Researcher: The target is the JmjC domain of lysine-specific demethylase rbr-2 from Caenorhabditis briggsae.

Target sequence: QYANHAWNLNNMPVLSESVLSYFNTGISGMMVPWVYVGMCFSTFCWHTEDHWTYSVNYNHFGERKIWYGVGGDDAEKFEEALKRLAPGLTGRQRDLFHHMTTAANPSLLRSLGVPIYSVHQNAGEFVITFPRAYHAGYNEGLNFAEAVNFAPIDWLAKGRECVQSYS

Starting minibinder: RRRRRRRRLRRYALQIEVVKNDDGEFVLRFRVKDEDGRPERARARVIKDDDDDIEIEDDDDDGFADLTDDNLPNGVFLLIRAEDD

Co-folded model of the target and the binder:
């Protein structure tokens, strides 16, 4: 089974042509954008973003990208469900790689009590994923997407601390 | 109508800002712009909320939608699209 292919452009593209180059954050920390070429029924396995950042994905053209996701507040519930589904993998393969390569069925995860949501991304639409939100999905056919992580990690951590300390 | 049926490459940009409002809350603000940098009408929805879509106007004064602390930790996806006329 082919996974969704990501084109690593380290000297990227950052491109004057990137629709995601218009980020204006109050915190520096934008990541380098990636270009994804989707193929019919290519999939991306369940994962969170490195450092639990937000991500933004823009489907430039082509067929739909189907997303499944779990909110960040339910990340542990998702991880516990995975352990129940793959008991032979506990103890040796608990790292992020294991979670990224597992393609657990959304209906099965829901039956184990995991709140899973879906969104259907058409061409011309942006999908933003939230911090520590596990997500997976597949492409219904050929498409071209652009994605970047953006990381107000310090802001979000500090913002939560600040709000909690003042309230 | 031909433009919509052709599935041509659309070059929208998404502007995202993180600011602190007058009440001291952090706010993630966003709006859609067209290729010329002009605000574009858009529609957004925060998944998992069952709330109505967020409509984003295309004027220069108020083209942003805001997500506050109440929404940020609970969101799964934010879906945004430009509106066709």
């Amino acid at each position: 089974q082919y996974a969704n292919h990501a084109w690593n452009l380290n000297n990227m593209p950052v491109l004057s042509e990137s629709v995601l180059s218009y980020f204006n954050t109050g915190i520096s920390g934008m990541m380098v954008p990636w270009v994804y070429v989707g193929m019919c029924f290519s999939t991306f396995c369940w994962h969170t973003e490195d450092h639990w950042t937000y991500s933004v994905n823009y489907n430039h053209f082509g067929e739909r990208k189907i997303w499944y996701g779990v909110g960040g507040d339910d990340a542990e519930k998702f991880e516990e469900a995975l352990k129940r589904l793959a008991p032979g993998l506990t103890g040796r393969q608990r790292d992020l790689f294991h979670h990224m390569t597992t393609a657990a069925n959304p209906s099965l995860l829901r039956s184990l009590g995991v709140p899973i949501y879906s969104v259907h991304q058409n061409a011309g639409e942006f999908v933003i994923t939230f911090p520590r939100a596990y997500h997976a999905g597949y492409n219904e056919g050929l498409n071209f997407a652009e994605a970047v992580n953006f990381a107000p990690i310090d802001w979000l951590a500090k913002g939560r601390e600040c709000v909690q300390s003042y309230s | 109508r031909r433009r919509r049926r052709r599935r041509r490459l659309r070059r929208y940009a998404l502007q995202i800002e993180v600011v602190k409002n007058d009440d001291g809350e952090f706010v993630l603000r966003f709006r859609v712009k067209d290729e010329d940098g002009r605000p574009e009408r858009a529609r957004a929805r925060v998944i998992k909320d069952d709330d109505d879509d967020i409509e984003i106007e295309d004027d220069d004064d108020d083209g942003f939608a805001d997500l506050t602390d109440d929404n940020l930790p609970n969101g799964v996806f934010l879906l945004i699209r430009a509106e066709d006329d």

Modeller: All structures and effects here are computed predictions, judged at the binding interface, and none is measured.

Researcher: The first design combines V18D and L72R. Binder Val18 only grazes target Thr25 and Gly26, and binder Leu72 grazes target Tyr54 and Phe130. What happens?

Modeller: Predicted affinity rises, and this becomes the baseline. Asp18 hydrogen-bonds to target Tyr22 and the Ile153 backbone, pairs its own backbone with Phe23, and rests against Asn24 and Pro152. Arg72 forms a salt bridge with target Asp154. Two underused hydrophobic residues give way to polar ones with partners, which probably explains the gain, though their shares can't be separated.

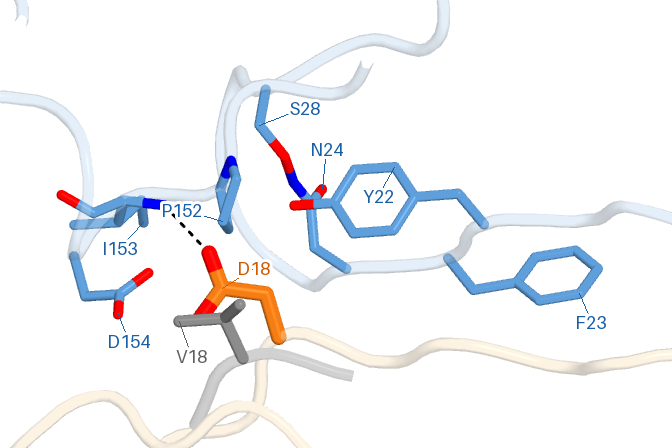
V18D near target Tyr22, Phe23, Pro152 and Ile153, with the old side chain gray, the new one orange and target residues blue. Only one of the repeated predictions is pictured each time, with dashes for its possible hydrogen bonds; the text goes by what most predictions agree on, which may be fewer bonds.

Researcher: What about L14W? Binder Leu14 lies against target Phe126, and its backbone hydrogen-bonds to Val19 and Ser21.

Modeller: The modelled interaction gets weaker. Tryptophan keeps Phe126 and reaches target Leu20, Val56 and Val148, but those backbone bonds disappear. The bulky ring may push the strand out of position.

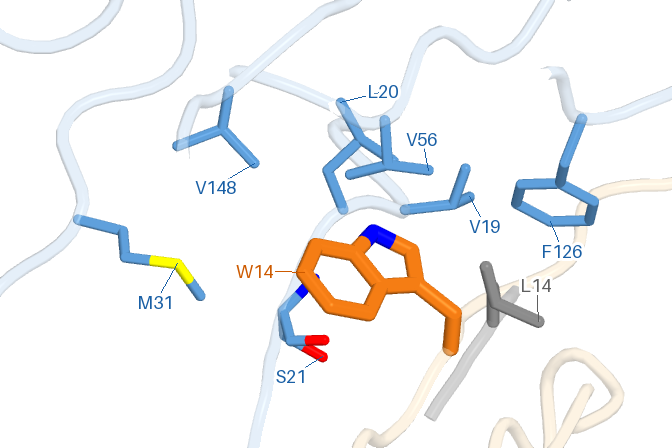
L14W among target Val19, Leu20, Ser21, Val56, Phe126 and Val148.

Researcher: And R10H, in a binder loop where arginine just brushes target Tyr58?

Modeller: Predicted affinity is essentially unchanged, so the baseline stays. Histidine merely skims target Tyr58 and His60, suggesting this position contributes little.

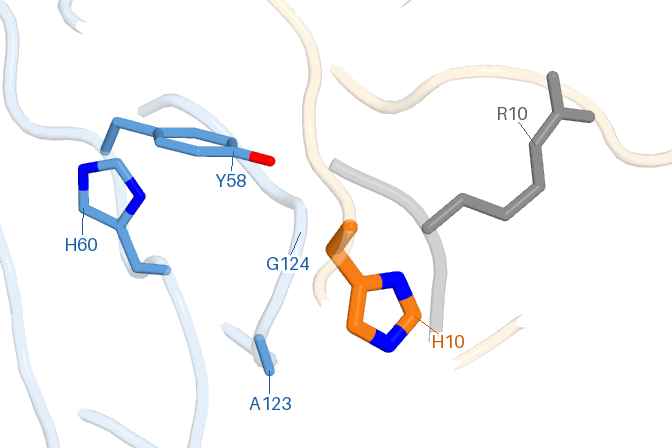
R10H beside target Tyr58 and His60.

Researcher: Next are N74D and R81M. Binder Asn74 hydrogen-bonds to the backbone of target Asp73, and binder Arg81 leans on target Glu125.

Modeller: The modelled interaction holds about level, and neither mutation is kept. The binder's new aspartate loses that bond and puts negative charge near Asp73, while Met81 still touches Glu125. The contacts don't explain why this costs so little.

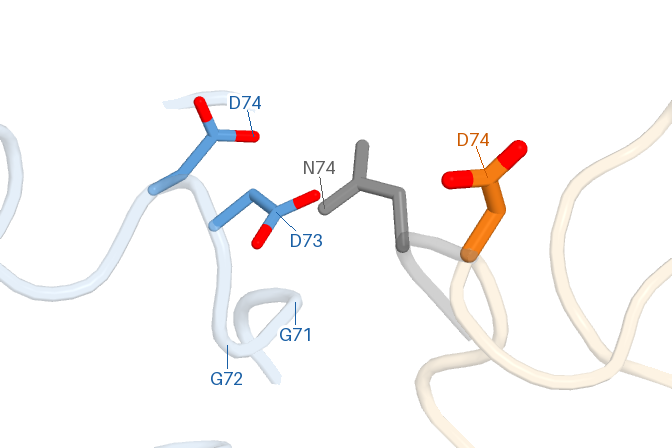
N74D near target Gly71, Asp73 and Asp74.

Researcher: How do N71V and I80F fare? Binder Asn71 hardly reaches target Phe130, while binder Ile80 sits against target Phe126 and shares a backbone hydrogen bond with it.

Modeller: Predicted affinity falls. Val71 has no consistent target contact, whereas Phe80 keeps the Phe126 interactions and adds target Ile128. The ring might fit poorly, or valine might strain its loop, but neither mutation is isolated.

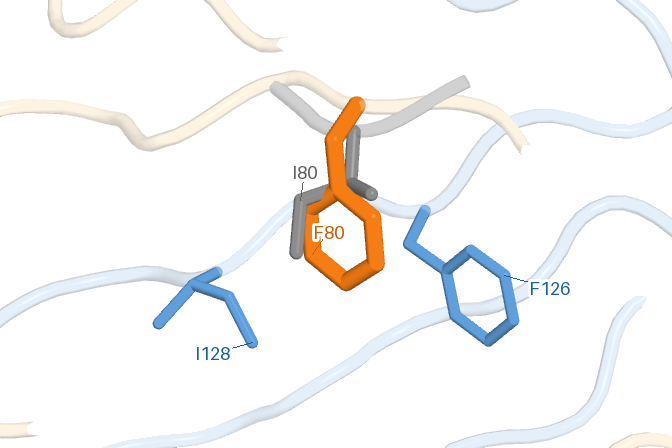
I80F against target Phe126 and Ile128.

Researcher: Then A13S, where the binder's alanine rests on target Val19?

Modeller: Predicted affinity increases, and Ser13 joins the baseline. It touches the same valine, and its hydroxyl shows no new bond to the target. Elsewhere, binder Glu17 meets target Phe23 and binder Arg81 forms a salt bridge with target Glu125, so the benefit may be indirect.

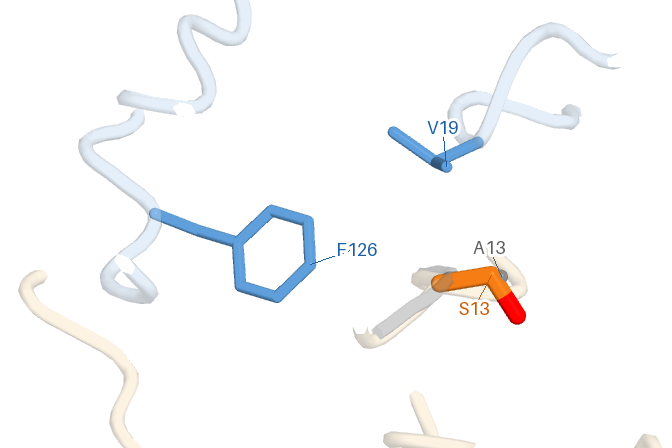
A13S with target Val19 and Phe126.

Researcher: D18K reverses a charge. Binder Asp18 hydrogen-bonds to the backbones of target Phe23 and Ile153 and touches Tyr22, Asn24 and Pro152, but also lies near the negative Asp154.

Modeller: Predicted affinity is lower with lysine. It touches only target Gly26, and binder Arg72 no longer rests against Asp154. Lysine's side chain cannot accept hydrogen bonds as aspartate's does, and that short-range network apparently matters more than relieving the repulsion.

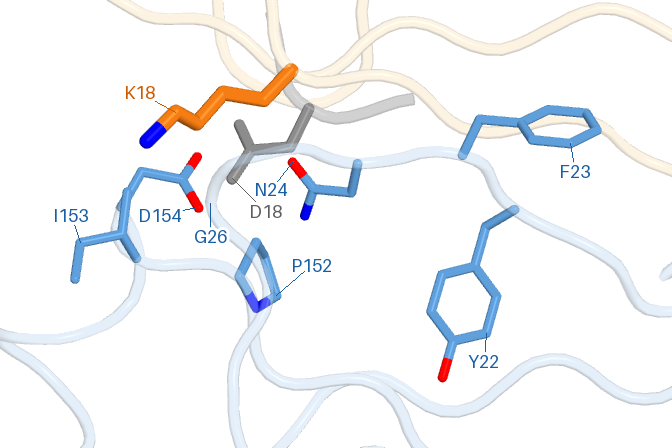
D18K with target Phe23, Gly26, Pro152, Ile153 and Asp154.

Researcher: What does V76L do? Binder Val76 sits against target Gly69, Val70 and Tyr117.

Modeller: It weakens the modelled interaction, even though leucine keeps those neighbours, adds target Gly71 and makes a backbone hydrogen bond with Phe130. The contacts don't account for the loss. Possibly this strand position prefers a side chain that branches next to the backbone, as valine does.

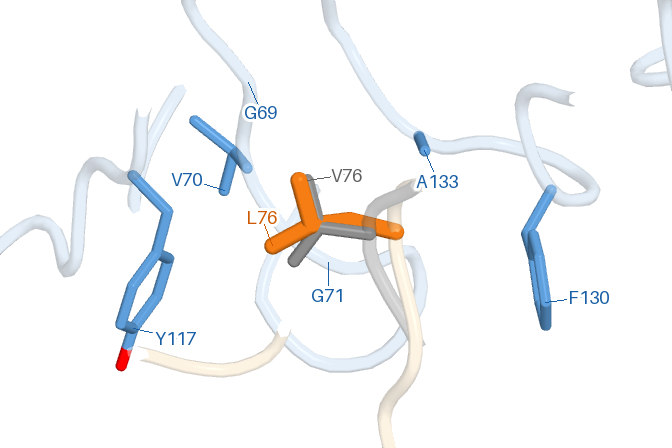
V76L by target Gly69, Val70, Gly71, Tyr117 and Phe130.

Researcher: Its neighbour is next, with F77V. Binder Phe77 nestles among target Trp67, Tyr68, Gly69, Val119, Val127, Thr129 and His135.

Modeller: Predicted affinity decreases. Valine keeps Val119 and Thr129 and picks up target Tyr117, but loses the rest. It is probably too small to fill the pocket the ring occupies.

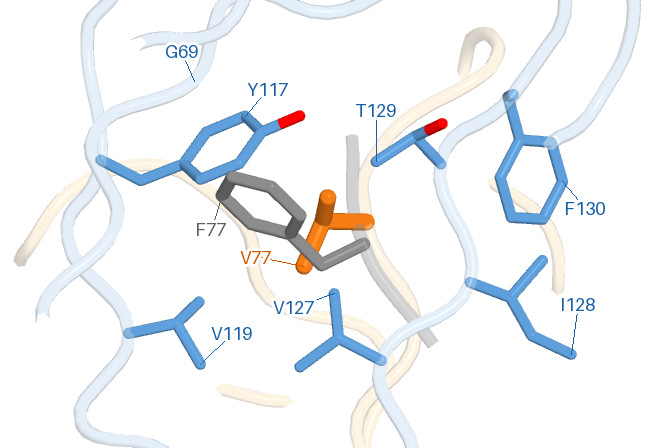
F77V with target Gly69, Tyr117, Val119, Val127 and Thr129.

Researcher: Now L14A with F26W. Binder Leu14 has its backbone bonds to target Val19 and Ser21 and its contact with Phe126, and binder Phe26 lies on target Ile153.

Modeller: Predicted affinity falls sharply. Ala14 keeps the backbone pairing and still touches Phe126, while Trp26 keeps Ile153 and adds target Thr25. Alanine may bury too little hydrophobic surface, or tryptophan may crowd its site, and either could be responsible.

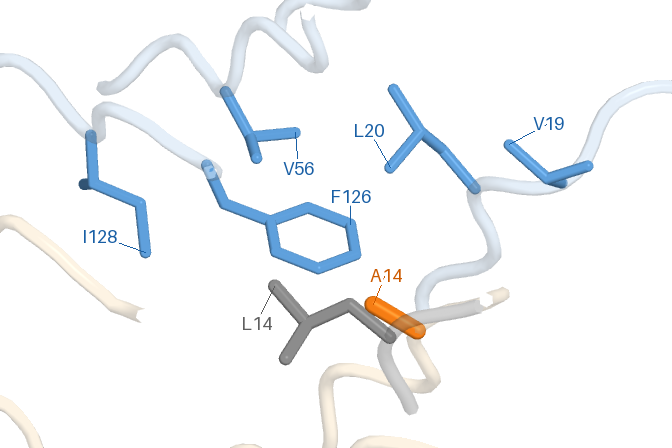
L14A among target Val19, Leu20, Val56, Phe126 and Ile128.

Researcher: What if L14W is made on the present baseline, with Ser13 next door? Leucine starts from those same Val19, Ser21 and Phe126 contacts.

Modeller: The modelled interaction gets much weaker. Tryptophan again reaches target Leu20, Val56 and Val148 while losing the backbone bonds, and binder Ile16 also loses its backbone bond to target Ser21. Extra hydrophobic contact seems a poor trade for disturbing this strand.

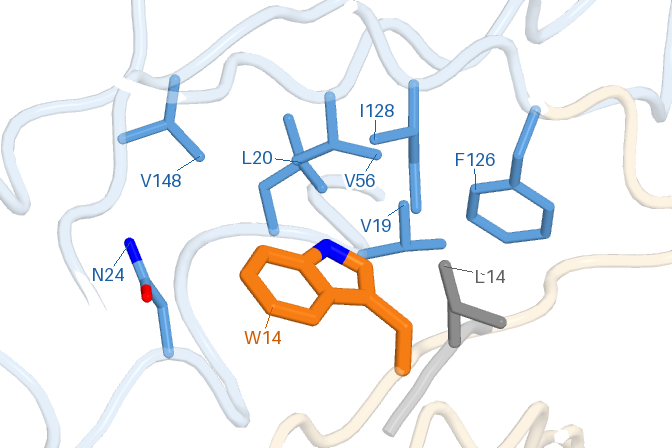
L14W with target Val19, Leu20, Val56, Phe126 and Val148.

Researcher: How about E17L? Binder Glu17 rests against target Phe23.

Modeller: That lowers predicted affinity. Leucine still touches Phe23, a reasonable partner for it, but neighbouring binder Asp18 loses its hydrogen bonds to target Phe23 and Ile153. The cost probably comes from that local rearrangement.

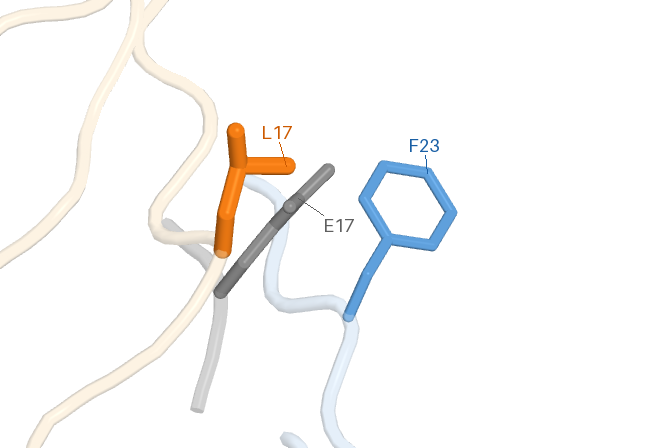
E17L beside target Phe23.

Researcher: And R81Y, where the binder's arginine has a salt bridge with target Glu125?

Modeller: Predicted affinity stays about the same, so the baseline keeps arginine. Tyrosine lies against Glu125 without the charge pairing. Together with the earlier methionine, this suggests the salt bridge is dispensable.

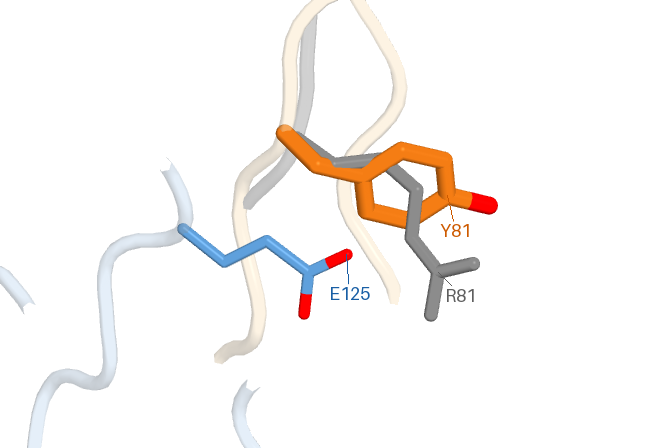
R81Y next to target Glu125.

Researcher: Next come Y12F and E17Q. Binder Tyr12 touches target Phe126 and hydrogen-bonds through its backbone to Tyr58, and Glu17 is still against target Phe23.

Modeller: The pair gives a weaker modelled interaction. Phe12 keeps both contacts, but Gln17 only grazes Phe23, and binder Asp18 loses the same hydrogen bonds as with E17L. That recurrence points toward position 17, without clearing Y12F.

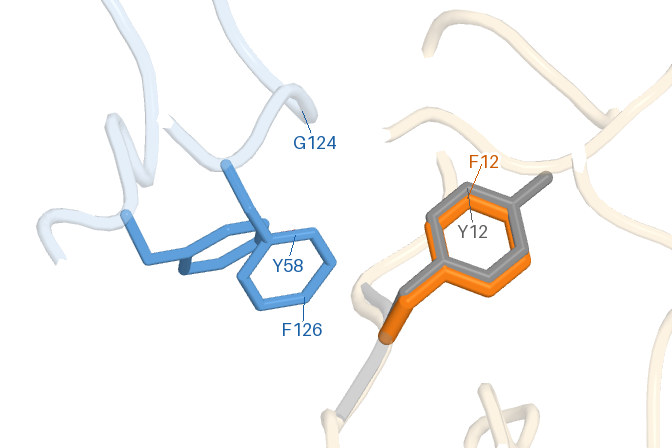
Y12F near target Tyr58, Gly124 and Phe126.

Researcher: What about D49A with V76I? Binder Asp49 touches target Tyr117, and binder Val76 touches target Gly69, Val70 and Tyr117.

Modeller: Predicted affinity is higher, and both mutations enter the baseline. Ala49 only skims target Gly71, Asp74 and Tyr117. Ile76 keeps valine's contacts and adds Gly71 and a backbone hydrogen bond with Phe130. Leucine gained those too, so they alone can't explain the result. Isoleucine may help by adding bulk while keeping valine's branching, or removing a negative charge near target Asp74 may help. The pair doesn't distinguish these.

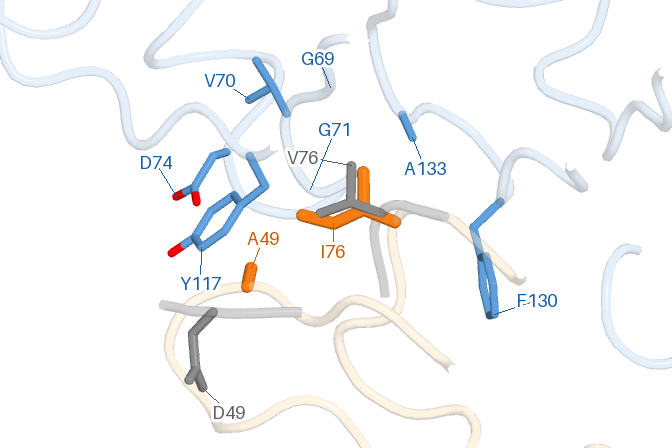
V76I and D49A with target Gly69, Val70, Gly71, Asp74, Tyr117 and Phe130.

Researcher: And Y12F with Q15L? Binder Tyr12 still contacts target Tyr58 and Phe126, while binder Gln15 has no lasting partner on the target.

Modeller: Predicted affinity decreases steeply. Leu15 finds target Ser21 and Phe23, but Phe12 loses the backbone bond to Tyr58 and barely reaches Phe126. Since Phe12 kept those contacts earlier, Leu15 may be shifting this segment, though neither mutation appears alone.

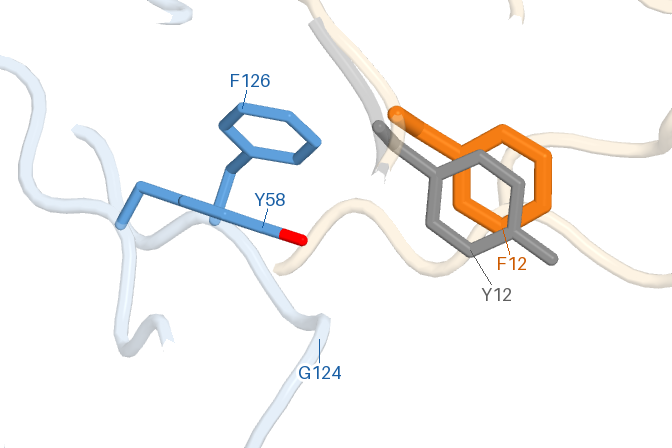
Y12F with target Tyr58, Gly124 and Phe126.

Researcher: Which design is best overall?

Modeller: The one carrying A13S, V18D, D49A, L72R and V76I. Its predicted affinity is far higher than the starting design's, and its interface is modelled with confidence.

Final sequence: RRRRRRRRLRRYSLQIEDVKNDDGEFVLRFRVKDEDGRPERARARVIKADDDDIEIEDDDDDGFADLTDDNRPNGIFLLIRAEDD

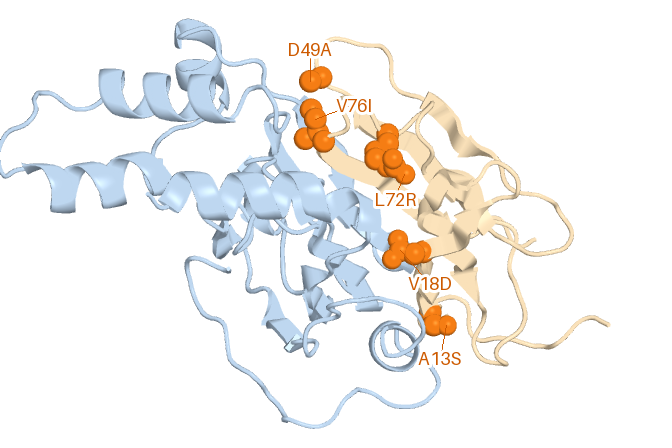
The whole final complex, with the target pale blue, the binder pale orange and side chains that differ from the start as orange spheres.

Researcher: So what does this target want from a binder?

Modeller: The predictions favor a hydrophobic strand at binder positions 76 to 80, whose backbone pairs with target Phe126, Ile128 and Phe130. Position 77 suits an aromatic ring that fills the pocket by target Trp67 and His135, and position 76 suits isoleucine or valine over leucine. Against target Phe126, they favor a medium-sized leucine at binder position 14, with Tyr12 nearby.

Around target Ile153 and Asp154, the preference is polar, with a short hydrogen-bond acceptor at binder position 18 and, less certainly, arginine at 72. Serine at 13 and glutamate at 17 appear to help indirectly, while positions 10 and 81 tolerate the replacements tried.

The predictions argue against tryptophan at 14, lysine at 18, a small residue at 77, and mutations that gain side-chain contact at the expense of hydrogen bonds to the target's backbone.